Nanobody substitutions against a phage-related protein from Clostridium kluyveri

The target is a phage-related protein from Clostridium kluyveri, possibly a single domain of it: MSENTDMKQLGVEVELDRKRRLVFDLNALCDIEEKYESVDNAIKAVGKFGKGGMKDLRYMLWKGLSNEDEKLTEEDAGRLMDTPMLGVLTDKLLLALGISLPPKNESKNEETKGTDAAKK

The starting nanobody, numbered sequentially along its chain, is: EVQLQESGGGLVQAGGSLRLSCAASGSIFNVLLEGWYRQAPGKQREVVAVIDSDGSTNYVDSVKGRFTISRDNAKNTVYLQMNSLKPEDTAVYYCNVIYRSGSVRREWGKGTLVTVSS

In silico complex, binder last:
């Protein structure tokens, strides 16, 4: 009972062909870093449009779904994408990445300690 | 917490120009991407132009050569210069920012209407 609750906090739910869960585990993050050199670069690529932007969105969706569905291919993930959902999908991917990523504020916020909780 | 407010929309004749502004209230750190999107009646919201933290820009093909995105970091403001406007550019225009503040966040402005009459 309690084990299921702890596991259910992992990831972000997304409605595709069915309810699926987006989780960027360590393997996904390693793959993303290999392809984009950093997760921040992947975020920039997903946010940009054009042919590269759509392919990047498909790749990131694939990596986020693979924790729950290891046999899913990138082309399968592309078939789950629906054009009206692209904005919502992008938001869900960004949220899922945020859960998985450590805070990145050492380079800009270190002049004022405790800024992570403070509204600015 | 960041709030975005667009301005500069309005009614303009085809061939005319408008400059949209997007001012951010609050402090933004670790900005990754900023952009302009638009939504015409009965259509999906689509990206128009984006600018990343390195200053790299990208535009949808239909606006290339006519629209220019830019950023004034001192004013914390992003602009969209729209020249040679066409009736098909009629839409509500939204600005957007993606940044990291602990987590990754995406914020939208409330939108500004641009109407291009023939």
């Amino acid at each position: 009972m309690s084990e299921n609750t702890d596991m259910k906090q992992l990831g972000v739910e997304v409605e595709l062909d069915r309810k699926r869960r987006l989780v960027f585990d360590l393997n996904a993050l390693c793959d993303i870093e290999e392809k984009y050199e950093s997760v921040d670069n992947a975020i920039k690529a997903v946010g940009k449009f054009g042919k590269g932007g759509m392919k990047d969105l498909r790749y990131m969706l694939w990596k986020g779904l693979s924790n729950e569905d290891e046999k899913l291919t990138e082309e399968d993930a592309g078939r789950l994408m629906d054009t009206p959902m692209l904005g919502v999908l992008t938001d869900k991917l960004l949220l899922a990445l945020g859960i998985s990523l450590p805070p990145k504020n050492e380079s800009k916020n270190e002049e004022t300690k405790g800024t992570d909780a403070a509204k600015k | 917490e960041v709030q975005l407010q667009e301005s500069g929309g309005g009614l303009v004749q085809a061939g005319g120009s408008l400059r949209l502004s997007c001012a951010a209230s609050g402090s933004i750190f670790n900005v990754l991407l900023e952009g302009w999107y638009r939504q015409a009646p009965g259509k999906q919201r689509e990206v128009v132009a984006v600018i990343d933290s390195d200053g790299s820009t990208n535009y949808v093909d239909s606006v290339k050569g006519r629209f220019t995105i830019s950023r004034d970091n001192a004013k914390n403001t992003v602009y969209l210069q729209m020249n040679s406007l066409k009736p098909e550019d009629t839409a509500v225009y939204y600005c957007n920012v993606i940044y990291r503040s602990g987590s990754v966040r995406r914020e939208w402005g409330k939108g500004t209407l641009v109407t291009v009459s023939s």

All structures and outcomes described here are computed predictions, and none has been tested by experiment.

The first variant carries L32Y in CDR1, where the leucine rests against target residues D40, I43 and K44. The prediction is essentially unchanged, and the starting design remains the parent sequence. The tyrosine keeps that packing and adds a hydrogen bond to D40, but the binder's R100 loses its salt bridge to the same aspartate, so the two effects may cancel.

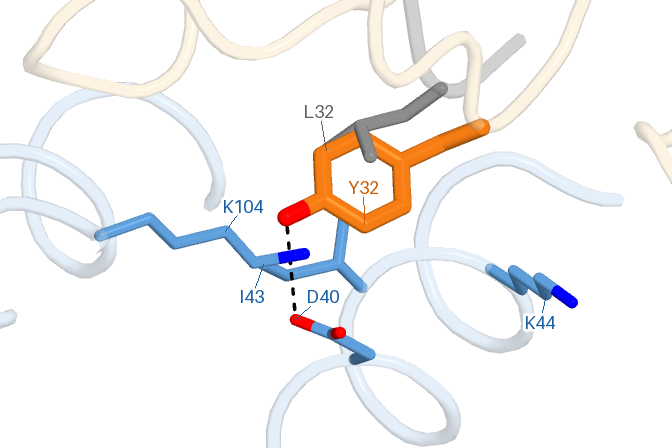
L32Y beside target D40, I43, K44 and K104, with the old side chain in gray, the new one in orange and target residues in blue. Here and below, any dashes link polar atoms that lie close in one sampled model; the text goes by what most predictions agree on, which may be fewer bonds.

Y59V replaces a CDR2 tyrosine that only grazes the target's F49. This too is neutral in the prediction and is not kept. The variant has no reliable modelled pose, so the valine's contacts are unknown, though the tyrosine appears to contribute little.

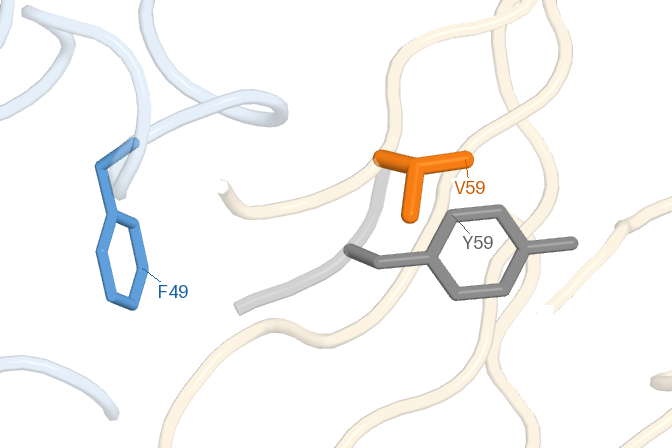
Y59V near target F49.

L33F enlarges a CDR1 leucine that lies against target G47 and K48. The result is a predicted loss, with no dependable placement of the binder. A glycine lets a partner come close to the target helix, and a rigid ring may suit that close approach less well than leucine.

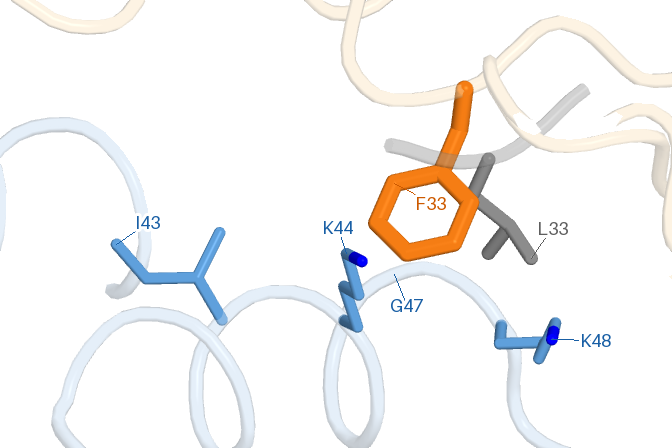
L33F with target I43, K44, G47 and K48.

In CDR2, D52Y replaces an aspartate that both packs against the target's K48 and forms a salt bridge with it. A predicted loss follows, and the pose is uncertain. Tyrosine cannot balance the lysine's charge and needs more room, and either could be responsible.

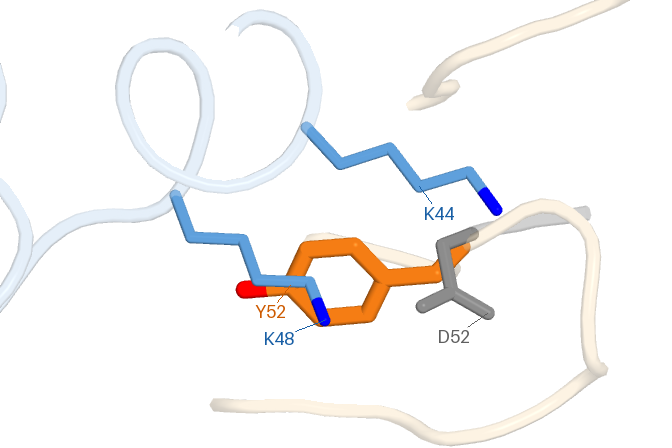
D52Y, laid onto the parent's pose, with target K44 and K48.

L32D puts a carboxylate in place of the leucine that touches target D40, I43 and K44. It gives a predicted loss and no trustworthy pose. Although K44 offers an opposite charge, aspartate would also sit near D40 and provide little nonpolar surface for I43. Since tyrosine is tolerated, this position probably needs packing more than charge.

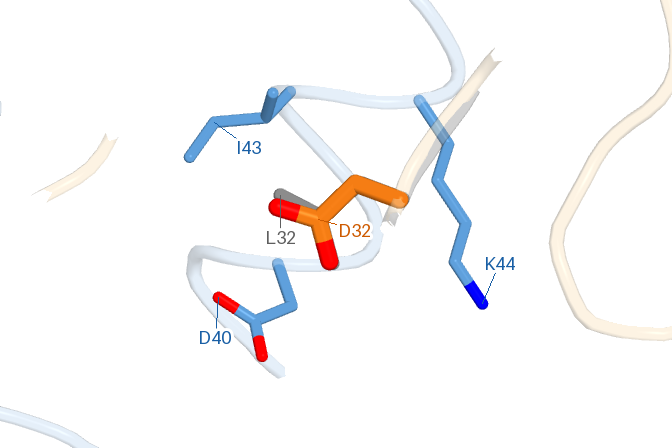
L32D, laid onto the parent's pose, with target D40, I43 and K44.

R106Y, in CDR3, replaces an arginine that forms a salt bridge with the target's D91. The predicted gain is large, and this variant becomes the parent sequence. Y106 packs against target L94 and L95 and hydrogen-bonds to their backbone. The pose shifts, and in CDR2 the backbone of T57 now bonds to target K51, while N58 bonds to the backbone of target K48. Tyrosine likely suits this stretch of helix because its ring can cover leucines while its hydroxyl reaches the main chain.

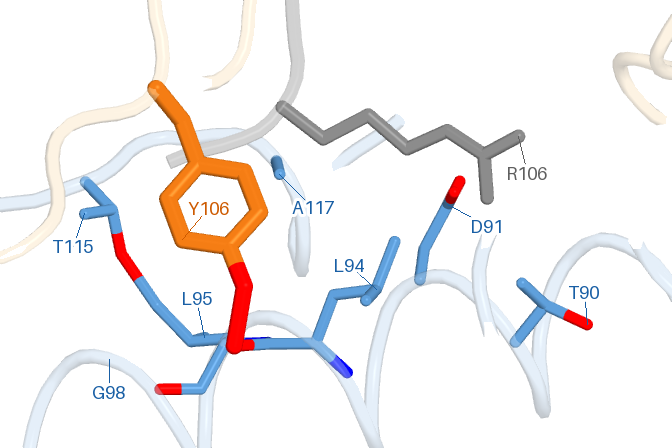
R106Y with target T90, D91, L94, L95, G98, T115 and A117.

On this new parent, L33N substitutes a small polar side chain for the leucine, which now touches target G47 alone. A large predicted loss results, and the binder cannot be placed with confidence. The amide probably makes a poor cover for the helix surface. With phenylalanine also disfavored, both shape and nonpolar character seem to matter here.

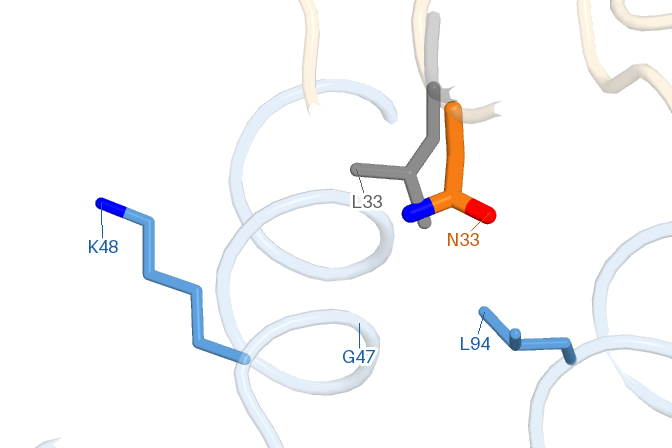
L33N with target G47, K48 and L94.

D54L exchanges the CDR2 aspartate that pairs with the target's K44 for leucine. It brings a large predicted loss and leaves the pose unresolved. Leucine cannot make the salt bridge, and it may also be a poor fit for a loop position where aspartate often supports a turn.

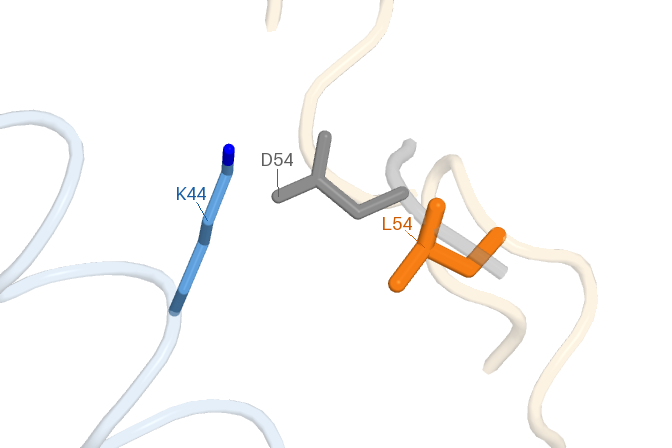
D54L beside target K44.

V50G removes the side chain of a CDR2 valine that packs against target K48 and F49. The model returns a large predicted loss, without a reliable pose. In this parent's arrangement, the valine probably fills space that nothing else can take up.

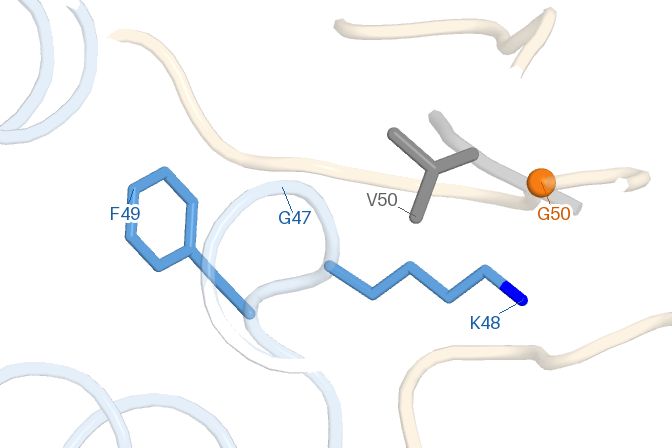
V50G with target G47, K48 and F49.

N58R lengthens a CDR2 asparagine that hydrogen-bonds to the backbone of target K48 and lies against F49 and K51. This is a large predicted loss, again with an uncertain pose. Arginine would bring positive charge close to the target's lysines, and it is probably too long to preserve the backbone bond.

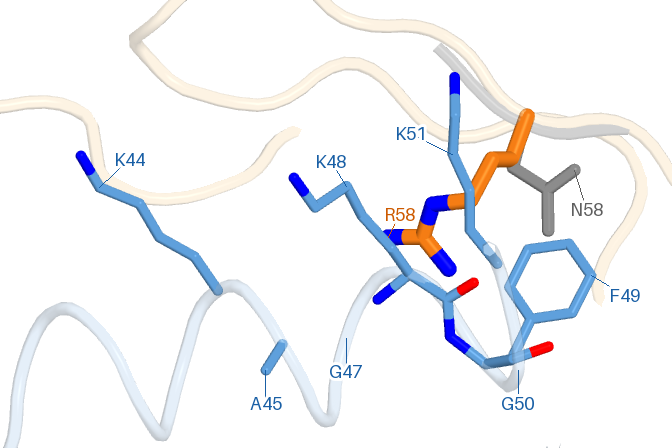
N58R, laid onto the parent's pose, with target K44, A45, G47, K48, F49, G50 and K51.

S56D changes a CDR2 serine that hydrogen-bonds to the target's K51. It yields a large predicted gain and joins R106Y in the parent sequence. D56 forms salt bridges with target K48 and K51, a plausible benefit of placing an acid between lysines. The binder also resettles so that its framework takes part, with Y37 against target D91 and E46 against G87 and V88. In exchange, V50 leaves target K48, and S53 and D54 lose their bonds to K44. The gain may therefore owe something to the new pose, and the D54 salt bridge is evidently dispensable in it.

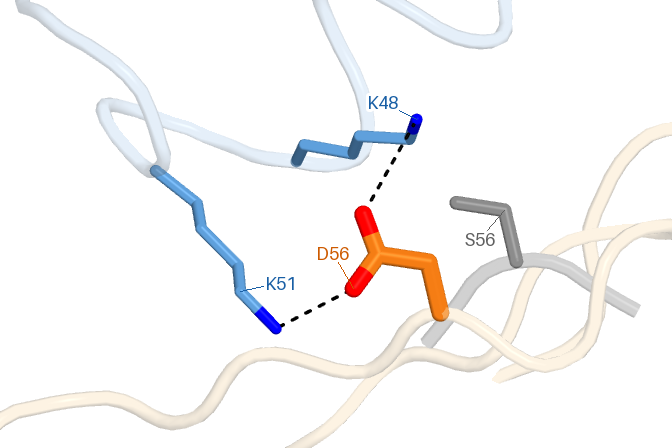
S56D with target K48 and K51.

Y106D replaces the tyrosine, which now packs against target L94 and G98 and bonds to the L94 backbone. The outcome is a predicted loss. D106 lies farther along the target, touching I99 and S100 and bonding to the S100 backbone. As the pose shifts, binder V50, S53 and D54 recover their earlier contacts, but Y37 and R45 lose target D91, and Q44 loses V88. This suggests that the ring helps hold the orientation in which the framework reaches the target.

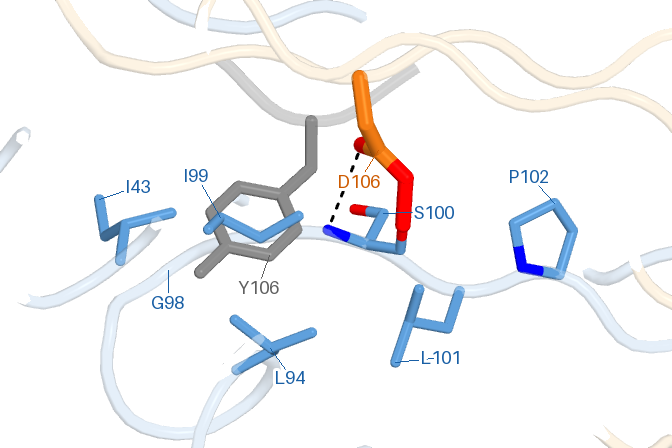
Y106D with target I43, L94, G98, I99, S100, L101 and P102.

L33F is now tested in the parent carrying R106Y and S56D, where the leucine still rests on target G47. The predicted loss is large, and no dependable pose emerges. Phenylalanine is thus disfavored in both backgrounds, consistent with limited room at this position.

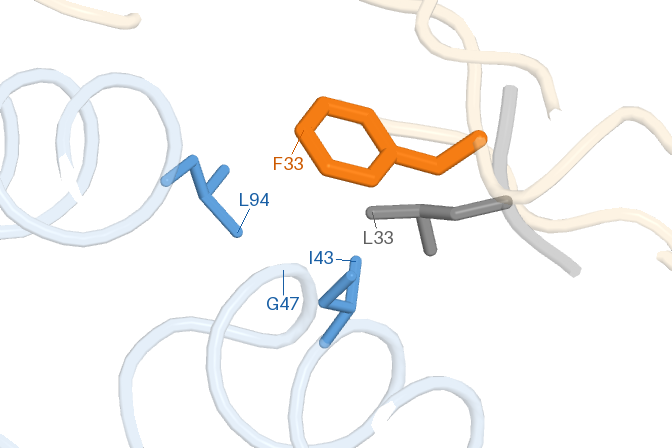
L33F with target I43, G47 and L94.

V50G is also tested in this parent, where the valine packs against target G47 and F49. Here it produces a predicted gain and is carried forward. G50 makes only marginal contact with F49, and the pose shifts so that the binder's N58 bonds to the backbone of target G47, while D52 stops packing against K48. Removing the valine may let CDR2 settle closer once D56 and the framework hold the binder in place. The contacts do not fully explain the reversal, but the substitution's value clearly depends on its background.

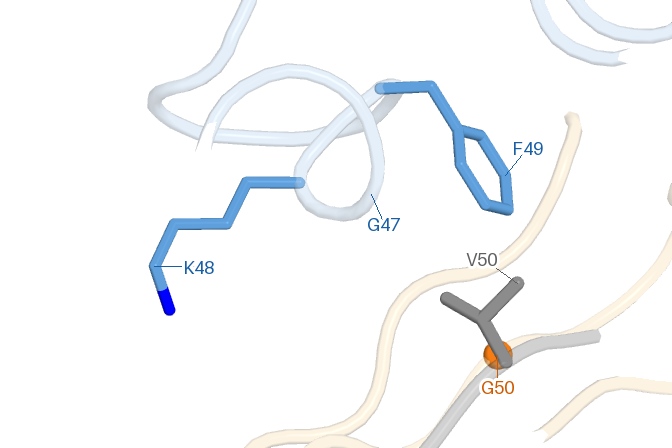
V50G in the parent containing D56, with target G47, K48 and F49.

E107W introduces a large aromatic residue at a CDR3 position where glutamate has no consistent contact with the target. The variant shows a predicted loss. The tryptophan merely brushes target E3, and in the shifted pose the binder's L33 gains target I43 while L32 loses K44. These small changes offer no clear cause, though the ring finds little to bury itself against.

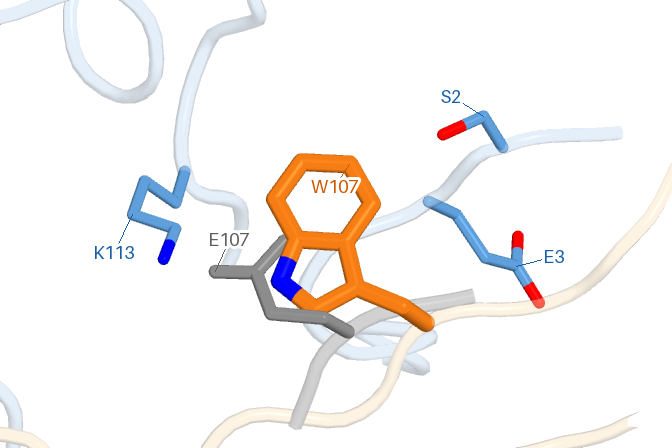
E107W with target S2, E3 and K113.

Y106K places a lysine where the tyrosine packs against target L94 and G98 and bonds to the backbone of both. A large predicted loss is the result. K106 forms a salt bridge with target D91, as the original arginine does. The pose shifts, with binder L33 and D52 packing against target K48 and S53 bonding to K44, but Y37 and R45 lose D91, and Q44 loses V88. Lysine may displace R45 as the partner of D91. More broadly, arginine, aspartate and lysine all fall short of tyrosine, which points to the value of aromatic packing on L94.

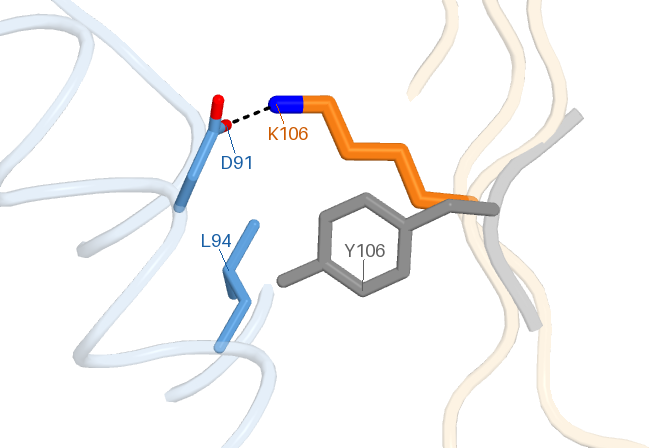
Y106K with target D91 and L94, the parent binder being laid onto the new pose.

The best design combines V50G, S56D and R106Y. It represents a large predicted gain over the start and has a confidently modelled interface.

Its sequence is: EVQLQESGGGLVQAGGSLRLSCAASGSIFNVLLEGWYRQAPGKQREVVAGIDSDGDTNYVDSVKGRFTISRDNAKNTVYLQMNSLKPEDTAVYYCNVIYRSGSVRYEWGKGTLVTVSS

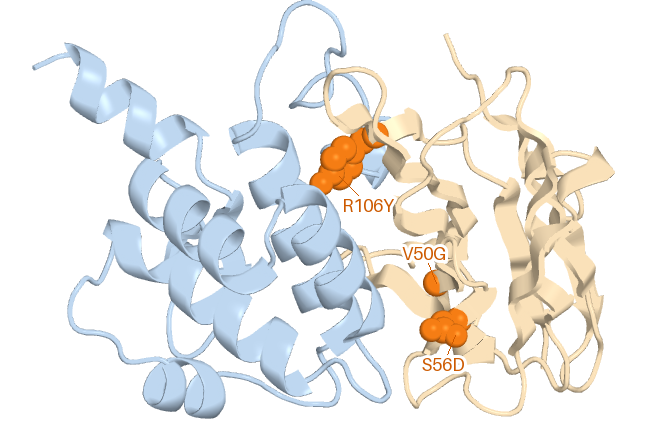
The whole final complex, with the target in pale blue, the binder in pale orange and the side chains that differ from the start as orange spheres.

The predictions favor a binder that covers the target's nonpolar helix surfaces and answers the charges around them. On the CDR3 side, they favor tyrosine at binder position 106, packing on target L94 and G98 and bonding to their backbone. Binder I98 and V104 add nonpolar contact with target I43, L94 and L101, and R100 pairs with D40, although these positions are untested. In CDR1, leucine is preferred at position 33 against target G47, and position 32 accepts leucine or tyrosine over D40, I43 and K44.

Facing the target's lysines, the predictions favor acidic CDR2 side chains. D52 and D56 both pair with K48 in the best design, and asparagine at 58 reaches the target backbone. Glycine at 50 is favored only in the background containing D56. The framework completes the modelled interface, with Y37 and R45 at target D91, Q44 and E46 at V88, V47 at F49, G87 and T90, and V60 at F49.

The predictions argue against charged residues at binder position 106, aspartate at 32, phenylalanine or asparagine at 33, arginine at 58 and tryptophan at 107. Replacing D52 with tyrosine or D54 with leucine is also disfavored in the backgrounds tested. Because the modelled pose moves with single substitutions, each preference is worth checking again when the parent sequence changes.